Scientist: The target is a winged helix-turn-helix domain-containing protein from Actinomycetes: MALTATEARLLALLAESPEHVFSRDEILGAVFSSDDALSSVDTYVHYIRRKASPEIIETVRGRGYRAGSSA

The starting binder is an antibody Fv: VH: EVQLVQSGAEVKKPGESLKISCKGSGYTFTDHFIGWVRQMPGKGLEWMGDIIPPISKTTYSEKFKVQVTISADKSISTAYLQWSSLKASDTAMYYCARAQIFLFRGLLVLMAYWGQGTLVTVSS VL: DIVMTQTPLSLSVTPGQPASISCRSSQSLESGRFVRYLHWYLQKPGQSPQLLIYKTSDRASGVPDRFSGSGSGTDFTLKISRVEAEDVGVYYCSQMSPLSATFGQGTKVEIK

Where do they meet?

Colleague: All structures and outcomes here are model predictions, and experiments might show otherwise. Numbering is sequential along each chain; H: and L: mark the heavy and light chains, and unprefixed residues are the target's.

CDR-H3 forms backbone hydrogen bonds with Met1 and Leu3. On the following helix, Arg9 makes a salt bridge with H:Asp50, while CDR-H3 and CDR-L3 cover Ala12. CDR-H2 reaches Gly29 through Phe32, and CDR-L1 reaches Gly68.

Scientist: Would H:p.Thr58Ala bind less well than its parent, the starting design?

Colleague: No, it is predicted to bind about as well. This CDR-H2 threonine only grazes Arg9, so there is probably little to lose, though alanine's placement is uncertain. The parent stays.

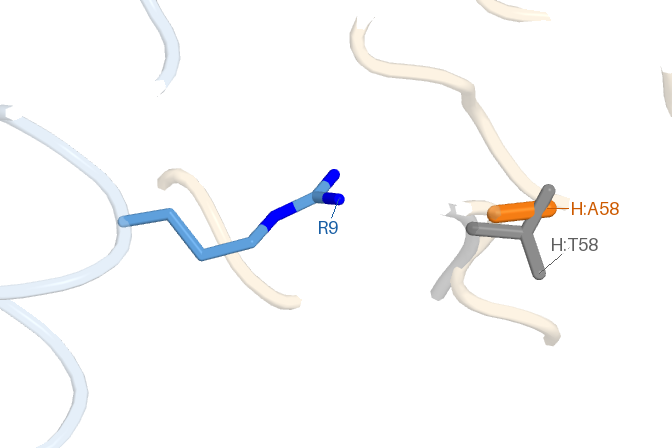
H:p.Thr58Ala beside Arg9, with the old side chain gray, the new one orange and target residues blue. Throughout, dashed lines are the polar contacts of just the one model drawn; the text follows the consensus of the predictions, so the two can differ.

Scientist: Tighter or looser binding after L:p.Pro98Tyr?

Colleague: Neither, as modelled, so the parent stands. The CDR-L3 proline rests on Ala12. Tyrosine cannot be placed reliably, leaving its tolerance unexplained.

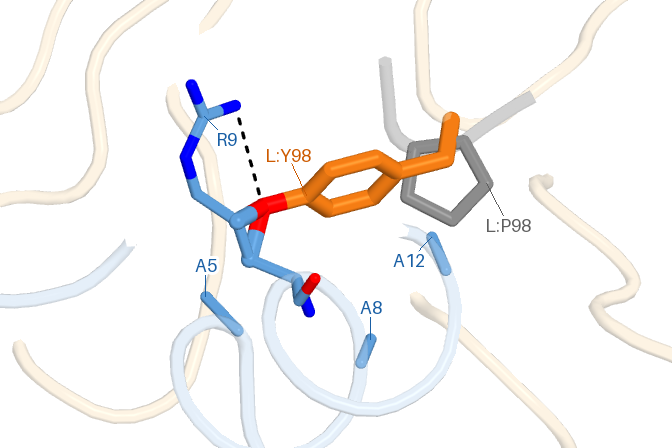
L:p.Pro98Tyr with Ala5, Ala8, Arg9 and Ala12.

Scientist: Predict the consequence of H:p.Leu107His for target engagement.

Colleague: Weaker engagement is expected, and the mutation is dropped. This CDR-H3 leucine lies against Ala12. Histidine's position is unclear, but a polar ring may suit that nonpolar surface poorly.

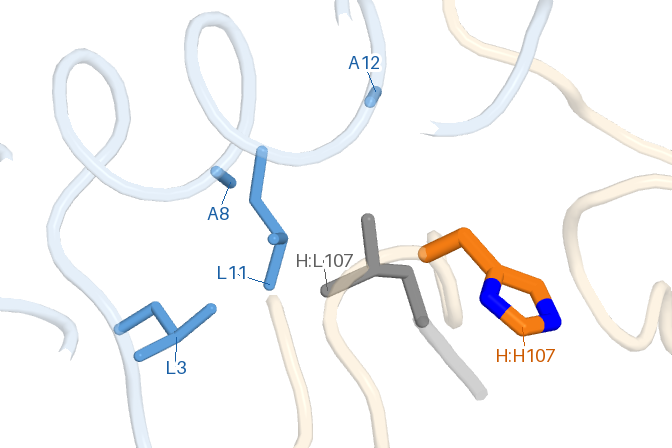
H:p.Leu107His laid onto the parent's pose, with Leu3, Ala8, Leu11 and Ala12.

Scientist: H:p.Leu107Ile: good idea or bad idea for binding?

Colleague: Neither, really; predicted binding holds steady, and leucine stays. Isoleucine has no dependable pose either, but the result suggests that aliphatic character matters more than exact shape near Ala12.

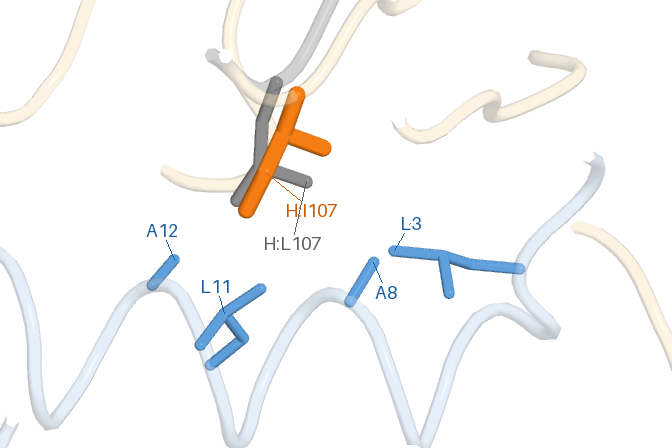
H:p.Leu107Ile with Leu3, Ala8, Leu11 and Ala12.

Scientist: Is H:p.Ile101Val + L:p.Pro98Val + L:p.Leu99Phe an improvement or a regression?

Colleague: A large predicted improvement, and it becomes the parent. H:Val101 keeps isoleucine's backbone bond with Leu3 and its contact with Ala8. L:Val98 extends beyond Ala12 to Ala8 and Arg9, while L:Phe99 adds Arg9 to leucine's contacts with Ala12 and Glu16. Fuller coverage of the helix plausibly helps, but this trial isolates no single mutation.

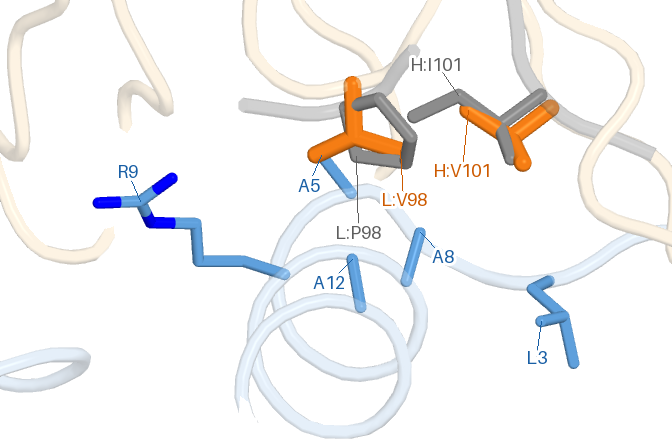
H:p.Ile101Val + L:p.Pro98Val with Leu3, Ala8, Arg9 and Ala12.

Scientist: Does H:p.Pro54Asp lose affinity?

Colleague: No, it gains predicted affinity and is carried forward. In CDR-H2, proline brushes Thr6 and aspartate merely brushes Tyr44. Elsewhere, Arg9 regains the H:Phe33 packing and H:Asp50 salt bridge, both missing in the parent. The benefit may be indirect, with the loop settling differently without proline's constraint.

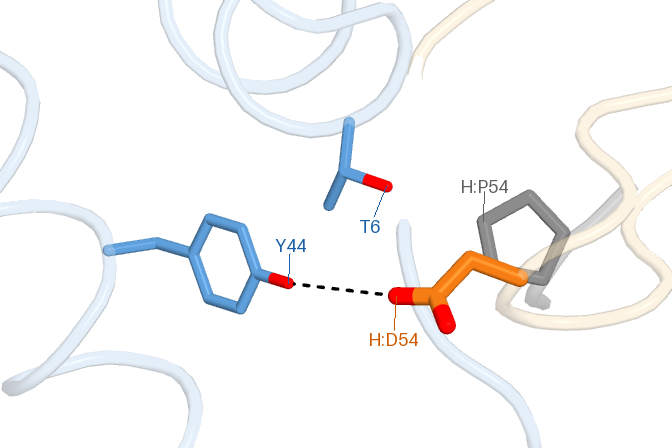
H:p.Pro54Asp with Thr6 and Tyr44.

Scientist: Would H:p.Val101Ile + H:p.Leu103Gly + L:p.Val98Pro bind less well than the parent?

Colleague: Yes, far less well in the prediction, so it is discarded. H:Gly103 loses leucine's backbone bond with Met1 and its packing against Met1 and Leu3. H:Ile101 lacks the Leu3 bond, and H:Phe102 leaves Met1 and Ala2. L:Pro98 gives up Ala8, although it hydrogen-bonds to Arg9 through its backbone. CDR-H3 seems to lose its hold on the target's N-terminus, but the mutations may share the blame.

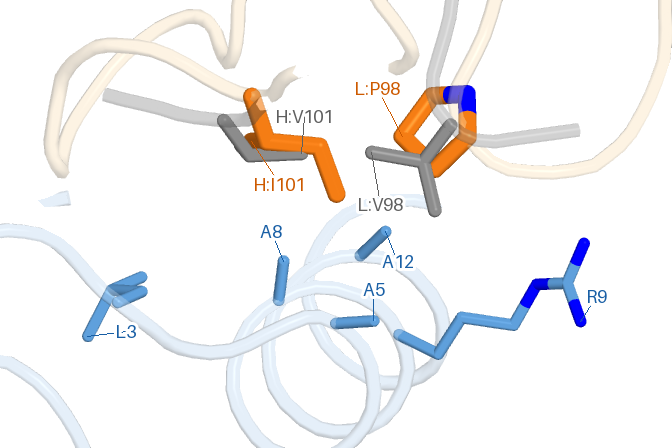
H:p.Val101Ile + L:p.Val98Pro with Leu3, Ala8, Arg9 and Ala12.

Scientist: Tighter or looser after H:p.Phe102Tyr?

Colleague: Neither, by the predictions, and phenylalanine remains. Both rings lie against Met1 and Ala2, so the hydroxyl apparently adds little.

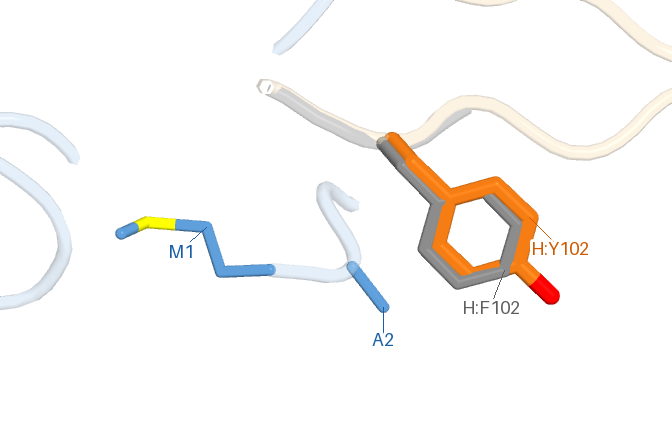
H:p.Phe102Tyr with Met1 and Ala2.

Scientist: What do you predict for engagement with H:p.Ile55Thr?

Colleague: Stronger engagement is expected, making this the parent. Isoleucine only skims the region around Val31 and Phe32. Threonine nestles against both and hydrogen-bonds to the Val31 backbone, while H:Ile52 gains Thr6 and H:Lys57 gains Ala30 and Val31. A smaller, polar side chain may let CDR-H2 sit closer.

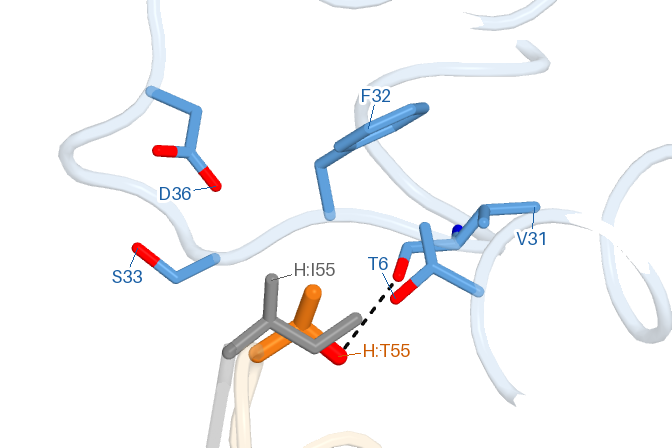
H:p.Ile55Thr with Thr6, Val31, Phe32, Ser33 and Asp36.

Scientist: H:p.Asp31Asn: good idea or bad?

Colleague: Neither; computed binding holds, and aspartate stays. Either CDR-H1 residue touches Thr4 and bonds backbone to backbone with Ala5, which presumably needs no charge.

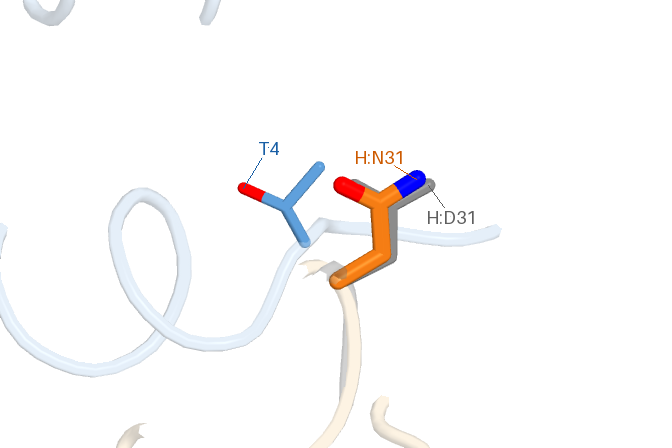
H:p.Asp31Asn beside Thr4.

Scientist: Is H:p.Thr55Ala an improvement or a regression?

Colleague: A predicted regression, so threonine is kept. Alanine still meets Phe32 but loses the hydrogen bond and packing with Val31. Since both larger isoleucine and smaller alanine fare worse, threonine's hydroxyl probably matters along with its size.

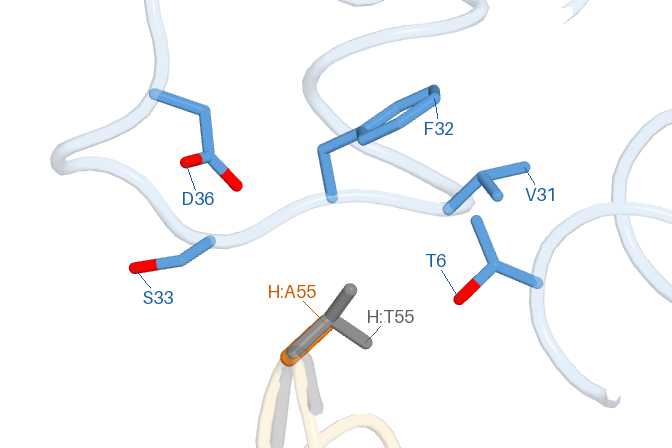
H:p.Thr55Ala with Thr6, Val31, Phe32, Ser33 and Asp36.

Scientist: Does H:p.Lys57Pro + L:p.Val98Lys + L:p.Phe99Gln lose affinity?

Colleague: Yes, predicted affinity falls sharply, and the parent stands. H:Pro57 loses lysine's bond to the Gly29 backbone and its packing along Ala30 through Phe32. L:Lys98 puts positive charge beside Arg9. L:Gln99 hydrogen-bonds to Glu16 but abandons Arg9 and Ala12. Arg9 also loses H:Phe33 and H:Asp50. Repulsion and lost packing could both contribute; their shares cannot be separated.

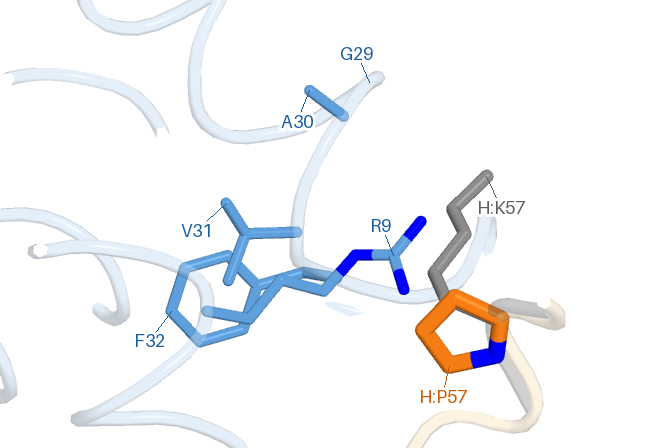
H:p.Lys57Pro with Arg9 and Gly29 through Phe32.

Scientist: Would H:p.Leu103Met + H:p.Leu107Ser + L:p.Arg33Lys bind less well?

Colleague: Yes, far less well as modelled, so none is kept. H:Met103 preserves leucine's contacts with Met1, Leu3 and Ile56, but not Ala52. H:Ser107 loses Ala12. L:Lys33 touches Glu16 instead of Pro18 and Ala67, and lacks arginine's bond to the Gly68 backbone. The earlier histidine result makes a polar residue at H:107 suspect, without proving it responsible.

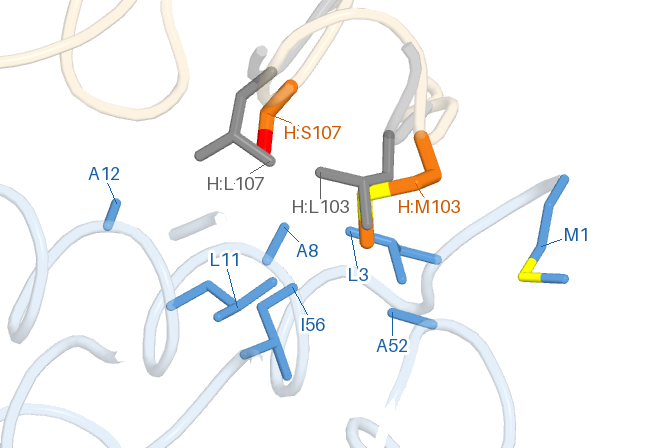
H:p.Leu103Met + H:p.Leu107Ser with Met1, Leu3, Ala12, Ala52 and Ile56.

Scientist: Tighter or looser after L:p.Arg33Tyr?

Colleague: Neither is predicted, so arginine stays. Tyrosine retains Pro18, Ala67 and the Gly68 hydrogen bond, and adds Ala15. Reach and hydrogen bonding appear more relevant here than charge.

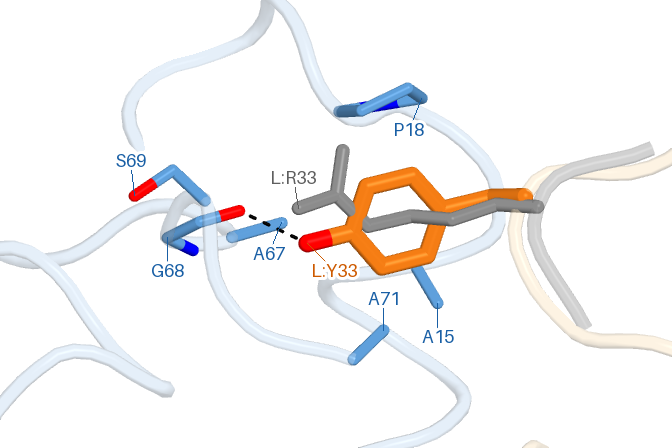
L:p.Arg33Tyr with Ala15, Pro18, Ala67 and Gly68.

Scientist: Predict the consequence of H:p.His32Phe.

Colleague: No change in engagement is expected, and histidine remains. Both CDR-H1 rings scarcely reach Ala5. New contacts between L:Arg33 and Glu16 bring no evident benefit.

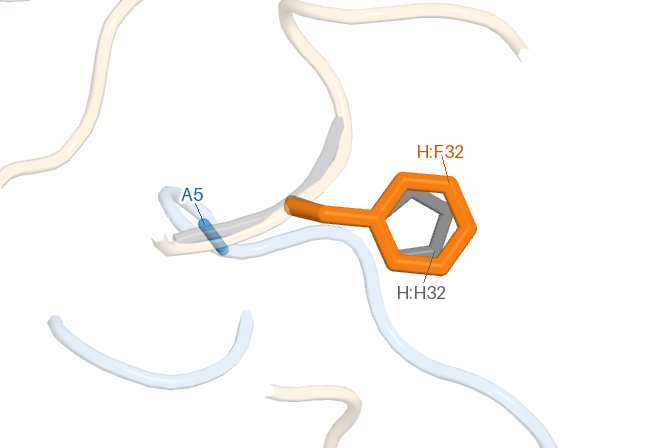
H:p.His32Phe beside Ala5.

Scientist: H:p.Asp54His: good idea or bad?

Colleague: Neither; modelled binding is steady, and aspartate is retained. Histidine turns glancing contacts with Thr6 and Tyr44 into packing and hydrogen-bonds to Thr6, but H:Phe33 loses Arg9. These changes may cancel. That such different residues perform alike fits the idea that removing proline is what counts.

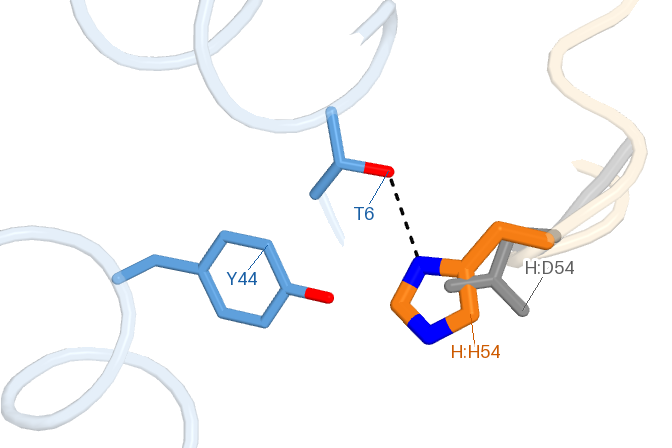
H:p.Asp54His with Thr6 and Tyr44.

Scientist: Which design is best overall?

Colleague: The one carrying H:p.Pro54Asp + H:p.Ile55Thr + H:p.Ile101Val + L:p.Pro98Val + L:p.Leu99Phe. It has a confidently modelled interface and is predicted to bind far better than the start: VH: EVQLVQSGAEVKKPGESLKISCKGSGYTFTDHFIGWVRQMPGKGLEWMGDIIPDTSKTTYSEKFKVQVTISADKSISTAYLQWSSLKASDTAMYYCARAQVFLFRGLLVLMAYWGQGTLVTVSS VL: DIVMTQTPLSLSVTPGQPASISCRSSQSLESGRFVRYLHWYLQKPGQSPQLLIYKTSDRASGVPDRFSGSGSGTDFTLKISRVEAEDVGVYYCSQMSVFSATFGQGTKVEIK

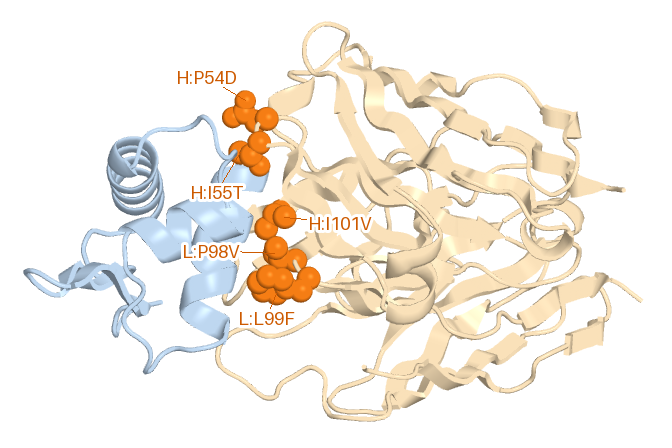
The final complex, with the target pale blue, the binder pale orange and side chains that differ from the start as orange spheres.

Scientist: So what does this target want from a binder?

Colleague: The predictions favor nonpolar cover for the helix around Ala8 and Ala12: L:Val98, L:Phe99 and H:Val101 as a set, with leucine or isoleucine at H:107. Arg9 takes an acidic partner at H:50, a hydrogen bond from H:Thr59 and packing from H:Phe33 and H:Ile52.

At the target's N-terminus, they favor backbone pairing through H:101 and H:103, with an aromatic ring at H:102 and leucine at H:103. They also favor side chains that bond to the target's backbone: H:Thr55 to Val31, H:Lys57 to Gly29, and arginine or tyrosine at L:33 to Gly68.

They disfavor proline at H:54, isoleucine or alanine at H:55 and histidine at H:107. From combined mutations only, they also caution against glycine at H:103, serine at H:107, proline at H:57 and positive charge beside Arg9.